Researcher: An arginine on a helix, cupped by the antibody's heavy-chain loops, stands out at this site on an HTH domain-containing protein from Providencia.

The target sequence is: MLPTNRKYDRMAMRLSALITRLMAGESLVLSCLAQEFNVSERTLQRDLRERLAYLGVEGRQGCYRLPINTLKAYRDKKMFLPL

The starting antibody Fv is: VH: QVQLPESGPRLVKPSETLSLTCSVSGESISPGNPLWTWIRQHPGKGLEWIGNIFFIGAAYYSPSLKTRLTISIDTSKNQFYLRLNSATAADTAVYYCARLGYTEIGGITFDAGIDVWGQGTTVTVSS VL: DIVMTQSPLSLPVTPGEPASISCRSSQSLLDSDGYSYLDWYLQKPGQSPQLLIYLASFRFSGVPDRFSGSGSGTYFTLKISRVEAEDVGVYYCMQSSHLPETFGQGTKVEIK

Predicted structure:
Amino acid sequence: MLPTNRKYDRMAMRLSALITRLMAGESLVLSCLAQEFNVSERTLQRDLRERLAYLGVEGRQGCYRLPINTLKAYRDKKMFLPL
Amino acid sequence: QVQLPESGPRLVKPSETLSLTCSVSGESISPGNPLWTWIRQHPGKGLEWIGNIFFIGAAYYSPSLKTRLTISIDTSKNQFYLRLNSATAADTAVYYCARLGYTEIGGITFDAGIDVWGQGTTVTVSS
Amino acid sequence: DIVMTQSPLSLPVTPGEPASISCRSSQSLLDSDGYSYLDWYLQKPGQSPQLLIYLASFRFSGVPDRFSGSGSGTYFTLKISRVEAEDVGVYYCMQSSHLPETFGQGTKVEIK
Repeated sequence: MLPTNRKYDRMAMRLSALITRLMAGESLVLSCLAQEFNVSERTLQRDLRERLAYLGVEGRQGCYRLPINTLKAYRDKKMFLPL
Repeated sequence: QVQLPESGPRLVKPSETLSLTCSVSGESISPGNPLWTWIRQHPGKGLEWIGNIFFIGAAYYSPSLKTRLTISIDTSKNQFYLRLNSATAADTAVYYCARLGYTEIGGITFDAGIDVWGQGTTVTVSS
Repeated sequence: DIVMTQSPLSLPVTPGEPASISCRSSQSLLDSDGYSYLDWYLQKPGQSPQLLIYLASFRFSGVPDRFSGSGSGTYFTLKISRVEAEDVGVYYCMQSSHLPETFGQGTKVEIK
């Protein structure tokens, strides 16, 4: 019988995927990601605005991205990810 | 059983910093927990949400308090904290720490209600 | 900020009879996922609040089935089918569809 930590594993994988796509310069469409991750759009909004608030993601109406100056700062190693 | 005792000074002088600790017992602060929360209740008034924090230290604050507010977390001590600068009499309240829970409906995970509350600690801001 | 308005603010009840509390929001709480992020909490005398209902209509674990929630969008109702003495206290609605989260002003339920 497997451990009951499946919510932890799914959350960690989801957050990692969001970070990876944002750092690649992707604009995140929450309705599509909600279907991909089997979470509500509200959960994804909390991911981006609260759980990953340090990233500085901007967006409205279900579409979110890193601002170009923020992305450049990460790519130039002038900012570091806490994860 | 998860418990969330609050602690800190019960009397704070005006202009000083209100500081509280929530000690989490019965579970570890970990990636599996959605968010940890501070809420307060003013005398003769209702409940007010203060802010949320995630285990990595990412916090989101009530806009009305944001300029004076810091919420922080220490996973090695299994605690999270409230610091409210420049206290005034309007900050007199019962302060609760709490947990925002999960639910699943039809295989979909939702952030759901505040499912665990501390017992509350009264803080009075007075000369 | 979303204003949550409860009615009535005071509700004297007789044990065994039904009770109803309403909660209105200044903006729709309906999300694109089809749910309204509206919770109901009970704060019994001298206690911390406890969750009763989440997502407008789902009973939290251990909450008696005499409690039911309904509504969507801007108007929500908590019903107690048969009030018991242990149901006294202050009932709060809370929305989390929009940041910042906001509570209603509370409804005090007491035995008359």

Modeller: That arginine is target R51. HC and LC mark the antibody's heavy and light chains, each numbered sequentially. All structures here are modelled, so every binding effect is a prediction, not a measurement.

Researcher: What does D to Y at HC position 111 do?

Modeller: It is predicted to be deleterious. In CDR-H3, HC D111 forms salt bridges with target R46 and R51, and its backbone hydrogen-bonds to target T43. The variant has no reliable pose, but a bulky, uncharged ring plausibly suits those arginines less well.

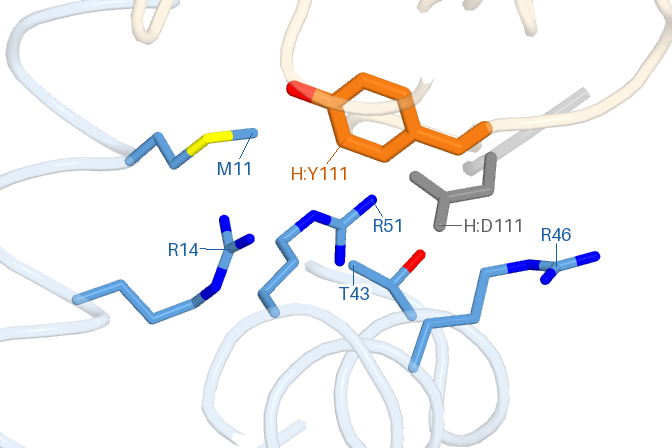
HC D to Y at position 111, overlaid on the parent's pose near target T43, R46 and R51, with the old side chain gray, the new orange and target residues blue. Here and below, any dashes link polar atoms that lie close in one sampled model; only those that persist from model to model count as bonds in the text.

Researcher: And T to I at HC position 109?

Modeller: The predicted effect is negative. HC T109 pairs backbone to backbone with target loop residues N38 and S40. Isoleucine could in principle do the same, and without a trustworthy pose the cause stays unclear.

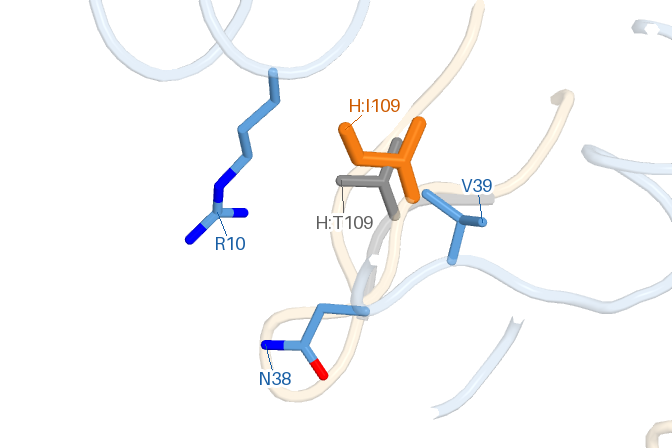
HC T to I at position 109, near target R10, N38 and V39.

Researcher: What about L to A at HC position 100, Y to R at HC position 102 and E to G at LC position 101?

Modeller: Together they are expected to reduce affinity. In the parent, HC L100 rests against target R46, LC E101 forms a salt bridge with it, and HC Y102 lies against target K7. The new pose is uncertain; stripping partners from R46 or placing arginine near lysine could each contribute.

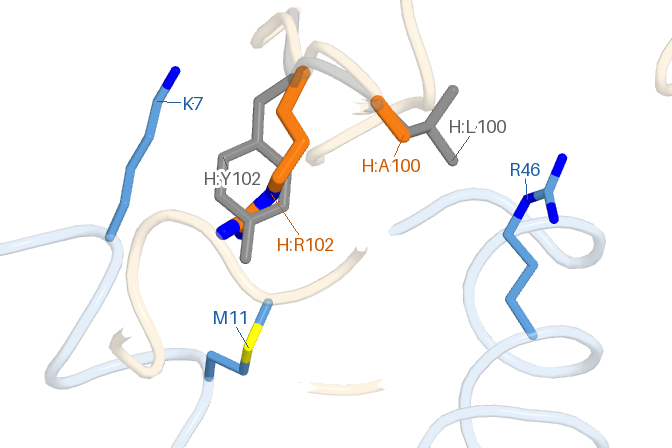
HC L to A at position 100 and Y to R at position 102, overlaid on the parent's pose near target K7, M11 and R46.

Researcher: How do F to L at HC position 54 and I to T at HC position 108 fare?

Modeller: That variant is less likely to bind, by the model. HC F54 in CDR-H2 covers target M11, L15 and R51, while HC I108 leans on target N38 and V39. Both edits shrink nonpolar surface, a possible cause, though no dependable pose emerges.

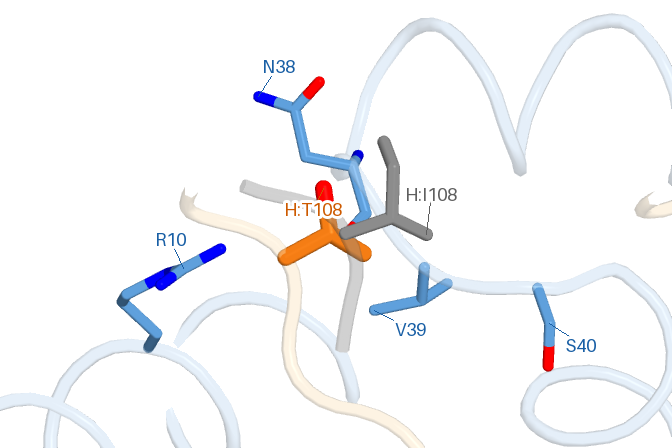
HC I to T at position 108, overlaid on the parent's pose near target N38, V39 and S40.

Researcher: G to E at HC position 32?

Modeller: It is predicted to destabilize the complex. The CDR-H1 glycine only grazes target Y8. Glutamate's long side chain may fit poorly, but the structure is too uncertain to tell.

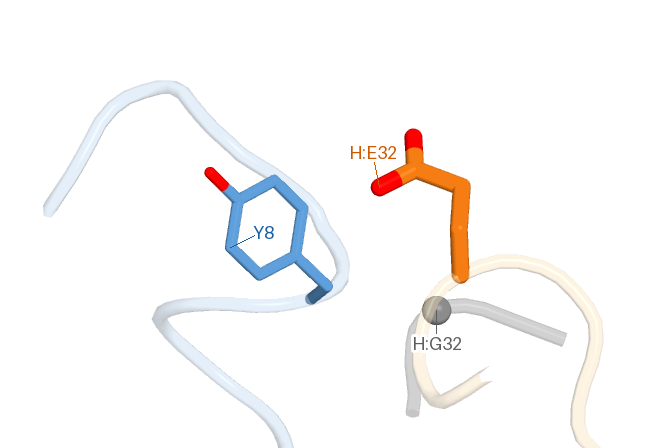
HC G to E at position 32, near target Y8.

Researcher: Take A to R at HC position 58 with T to S at HC position 109.

Modeller: The pair is predicted to be deleterious, with no reliable pose. HC A58 skims target E50, R51, A53 and Y54, where arginine might be crowded. HC T109 supplies the backbone pairing, and the edits' effects cannot be separated.

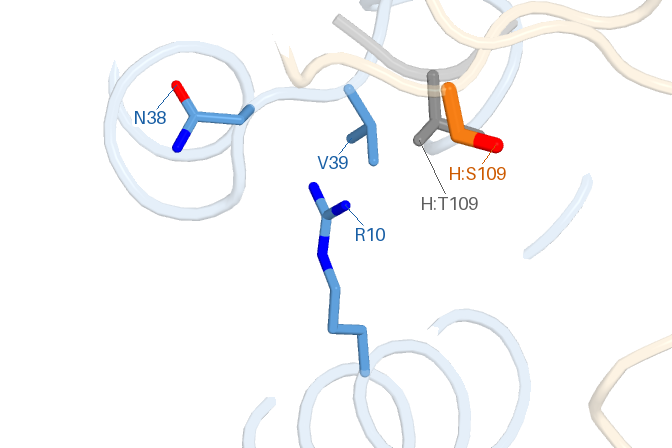
HC T to S at position 109, overlaid on the parent's pose near target R10, N38 and V39.

Researcher: And I to A at HC position 108 with T to L at HC position 109?

Modeller: Affinity is expected to fall. These neighbours hold the target's N38 to S40 loop. Alanine offers less packing and leucine adds bulk, but neither can be placed with confidence.

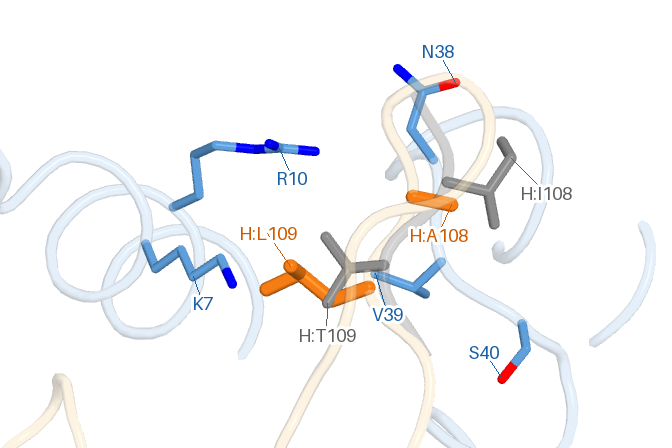
HC I to A at position 108 and T to L at position 109, overlaid on the parent's pose near target N38, V39 and S40.

Researcher: What happens with D to T at HC position 111?

Modeller: The predicted effect is negative, again without a settled pose. Threonine is compact but, like tyrosine, cannot form salt bridges with the target arginines. That suggests the charge matters.

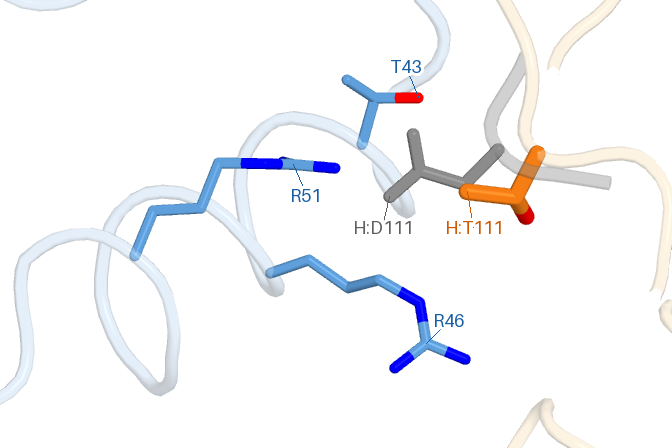
HC D to T at position 111, overlaid on the parent's pose near target T43, R46 and R51.

Researcher: Y to T at HC position 60?

Modeller: It is predicted to be beneficial, and this variant becomes the parent. Both side chains sit against target E50, so the contacts don't explain the gain. The smaller one may simply fit CDR-H2 there more easily.

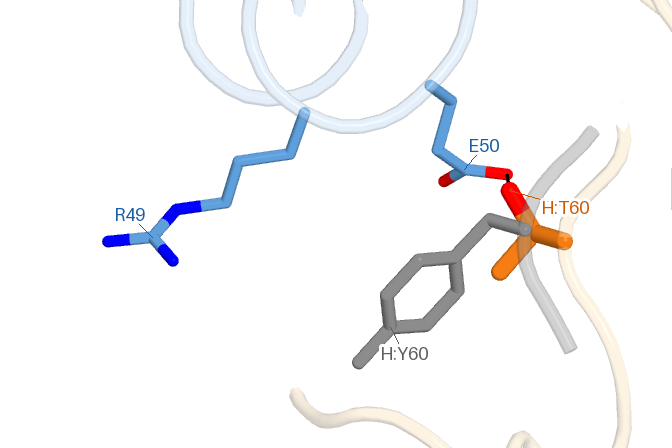
HC Y to T at position 60, near target R49 and E50.

Researcher: What of G to D at position 32, N to S at position 33 and T to S at position 109, all HC?

Modeller: They are predicted to stabilize the complex, and all carry forward. HC D32 hydrogen-bonds to the backbone of target M11 and A12, where glycine made only glancing contact. Position 33 still just brushes M11. HC S109 keeps the backbone pairing and adds packing on target V39.

Elsewhere, HC L35 settles against target R51 and HC Y102 hydrogen-bonds to target R14. HC D111 gains a hydrogen bond to target T43 but loses its R46 salt bridge, and HC P31 leaves target Y8. Aspartate suits backbone amides near a helix's start, though no edit can be credited alone.

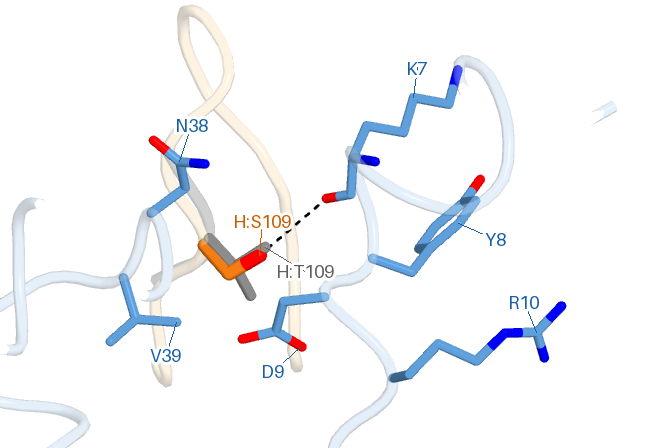
HC T to S at position 109, near target R10, N38 and V39.

Researcher: I to L at HC position 56?

Modeller: This is expected to reduce affinity sharply. Isoleucine contacts target Y54 and L83, while leucine retains only L83. HC D32 also loses its bond to target M11, and HC L35 its packing on target R51, although HC Y102 gains contact with target K7. The side chain's branching seems to matter.

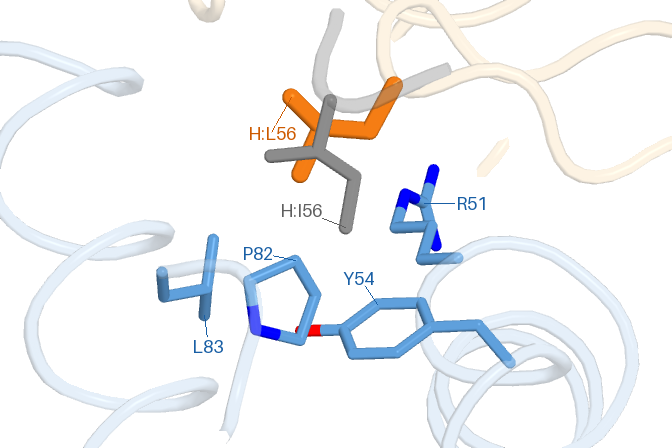
HC I to L at position 56, near target Y54 and L83.

Researcher: How about L to Y at HC position 35 with S to N at HC position 109?

Modeller: The variant is far less likely to bind, by the model. HC Y35 reaches beyond target R51 to E50 and R46, hydrogen-bonding to R46's backbone. HC N109 keeps the pairing and trades target V39 packing for a backbone bond to T43. However, HC N52 and T60 lose target E50, and HC L100 loses R46. The larger ring may displace better contacts.

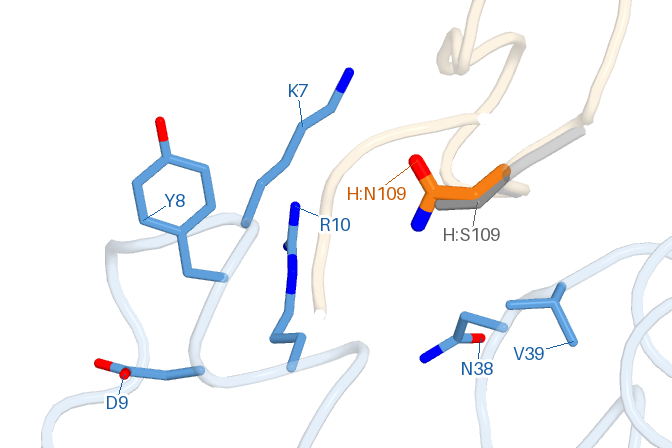
HC S to N at position 109, near target R10, N38 and V39.

Researcher: And N to Y at HC position 52 with S to G at HC position 109?

Modeller: They are predicted to be strongly deleterious. HC Y52 keeps asparagine's hydrogen bond to target E50 and adds one to R46. HC G109 keeps the pairing and bonds to target T43, but leaves V39. Although HC D111 regains its R46 salt bridge, HC D32 loses target M11, HC L35 loses R51 and HC T60 loses E50. Crowding by tyrosine is one possible cause.

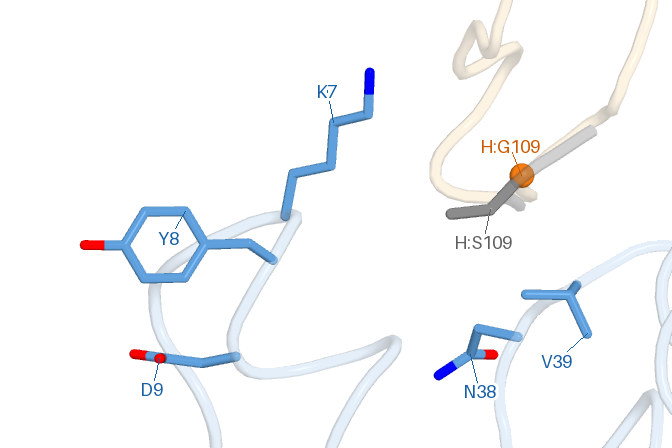
HC S to G at position 109, near target N38 and V39.

Researcher: What about Y to V at HC position 102 with E to D at LC position 101?

Modeller: The predicted effect is positive, making this the parent. Valine gives up tyrosine's hydrogen bonds to target D9 and R14 and most of its M11 contact. The shorter LC D101 loses the salt bridge to target R46. HC S109 loses V39 packing and HC D111 a bond to T43, while HC T60 gains a hydrogen bond to target E50. That bond may help, but the contacts don't fully explain the result.

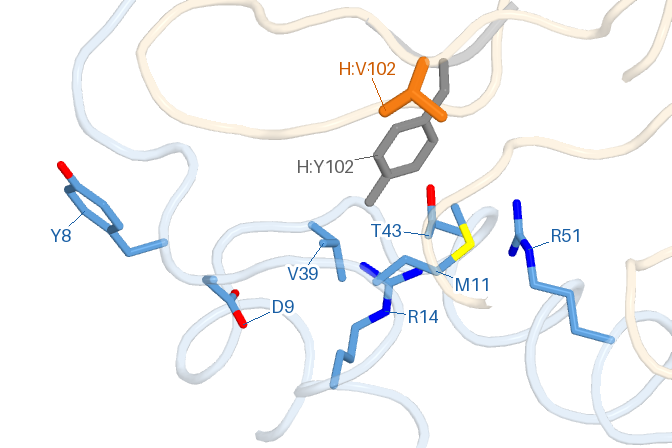
HC Y to V at position 102, near target D9, M11 and R14.

Researcher: L to S at HC position 35?

Modeller: It is predicted to destabilize the complex greatly. Leucine lies against target R51, which serine scarcely reaches. HC N52 and T60 lose their hydrogen bonds to target E50, even as HC D111 recovers its R46 salt bridge and HC I56 contacts target L83. As with tyrosine, replacing leucine seems to unsettle the contacts around E50.

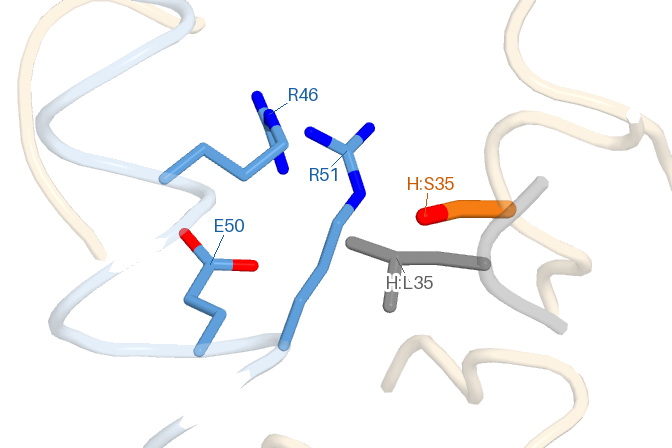
HC L to S at position 35, near target R46, E50 and R51.

Researcher: Which design is best overall?

Modeller: The one carrying HC D32, S33, T60, V102 and S109 with LC D101. It is far more likely to bind than the start, by the model, and its predicted interface is moderately confident.

Its sequence is: VH: QVQLPESGPRLVKPSETLSLTCSVSGESISPDSPLWTWIRQHPGKGLEWIGNIFFIGAATYSPSLKTRLTISIDTSKNQFYLRLNSATAADTAVYYCARLGVTEIGGISFDAGIDVWGQGTTVTVSS VL: DIVMTQSPLSLPVTPGEPASISCRSSQSLLDSDGYSYLDWYLQKPGQSPQLLIYLASFRFSGVPDRFSGSGSGTYFTLKISRVEAEDVGVYYCMQSSHLPDTFGQGTKVEIK

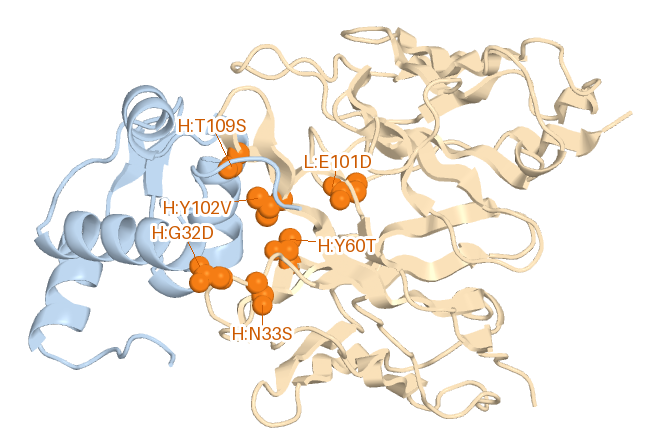
The final complex, with the target pale blue, the binder pale orange and side chains that differ from the start as orange spheres.

Researcher: So what does this target want from a binder?

Modeller: The predictions favor surrounding target R51 with an acid at HC 111, a medium nonpolar side chain at HC 35 and an aromatic at HC 54. They favor isoleucine at HC 56 against target Y54, and compact polar residues at HC 52 and 60 for target E50. HC D32 meets the backbone of target M11 and A12, while HC I108 and a small polar residue at HC 109 hold the N38 to S40 loop. LC S32, Y37 and S96, never varied, hydrogen-bond along target S40 to R42.

The predictions argue against removing the charge at HC 111, trimming the nonpolar contacts, or putting large nonpolar residues at HC 109. Bulky rings around target E50 also look unfavorable, even when they add contacts of their own.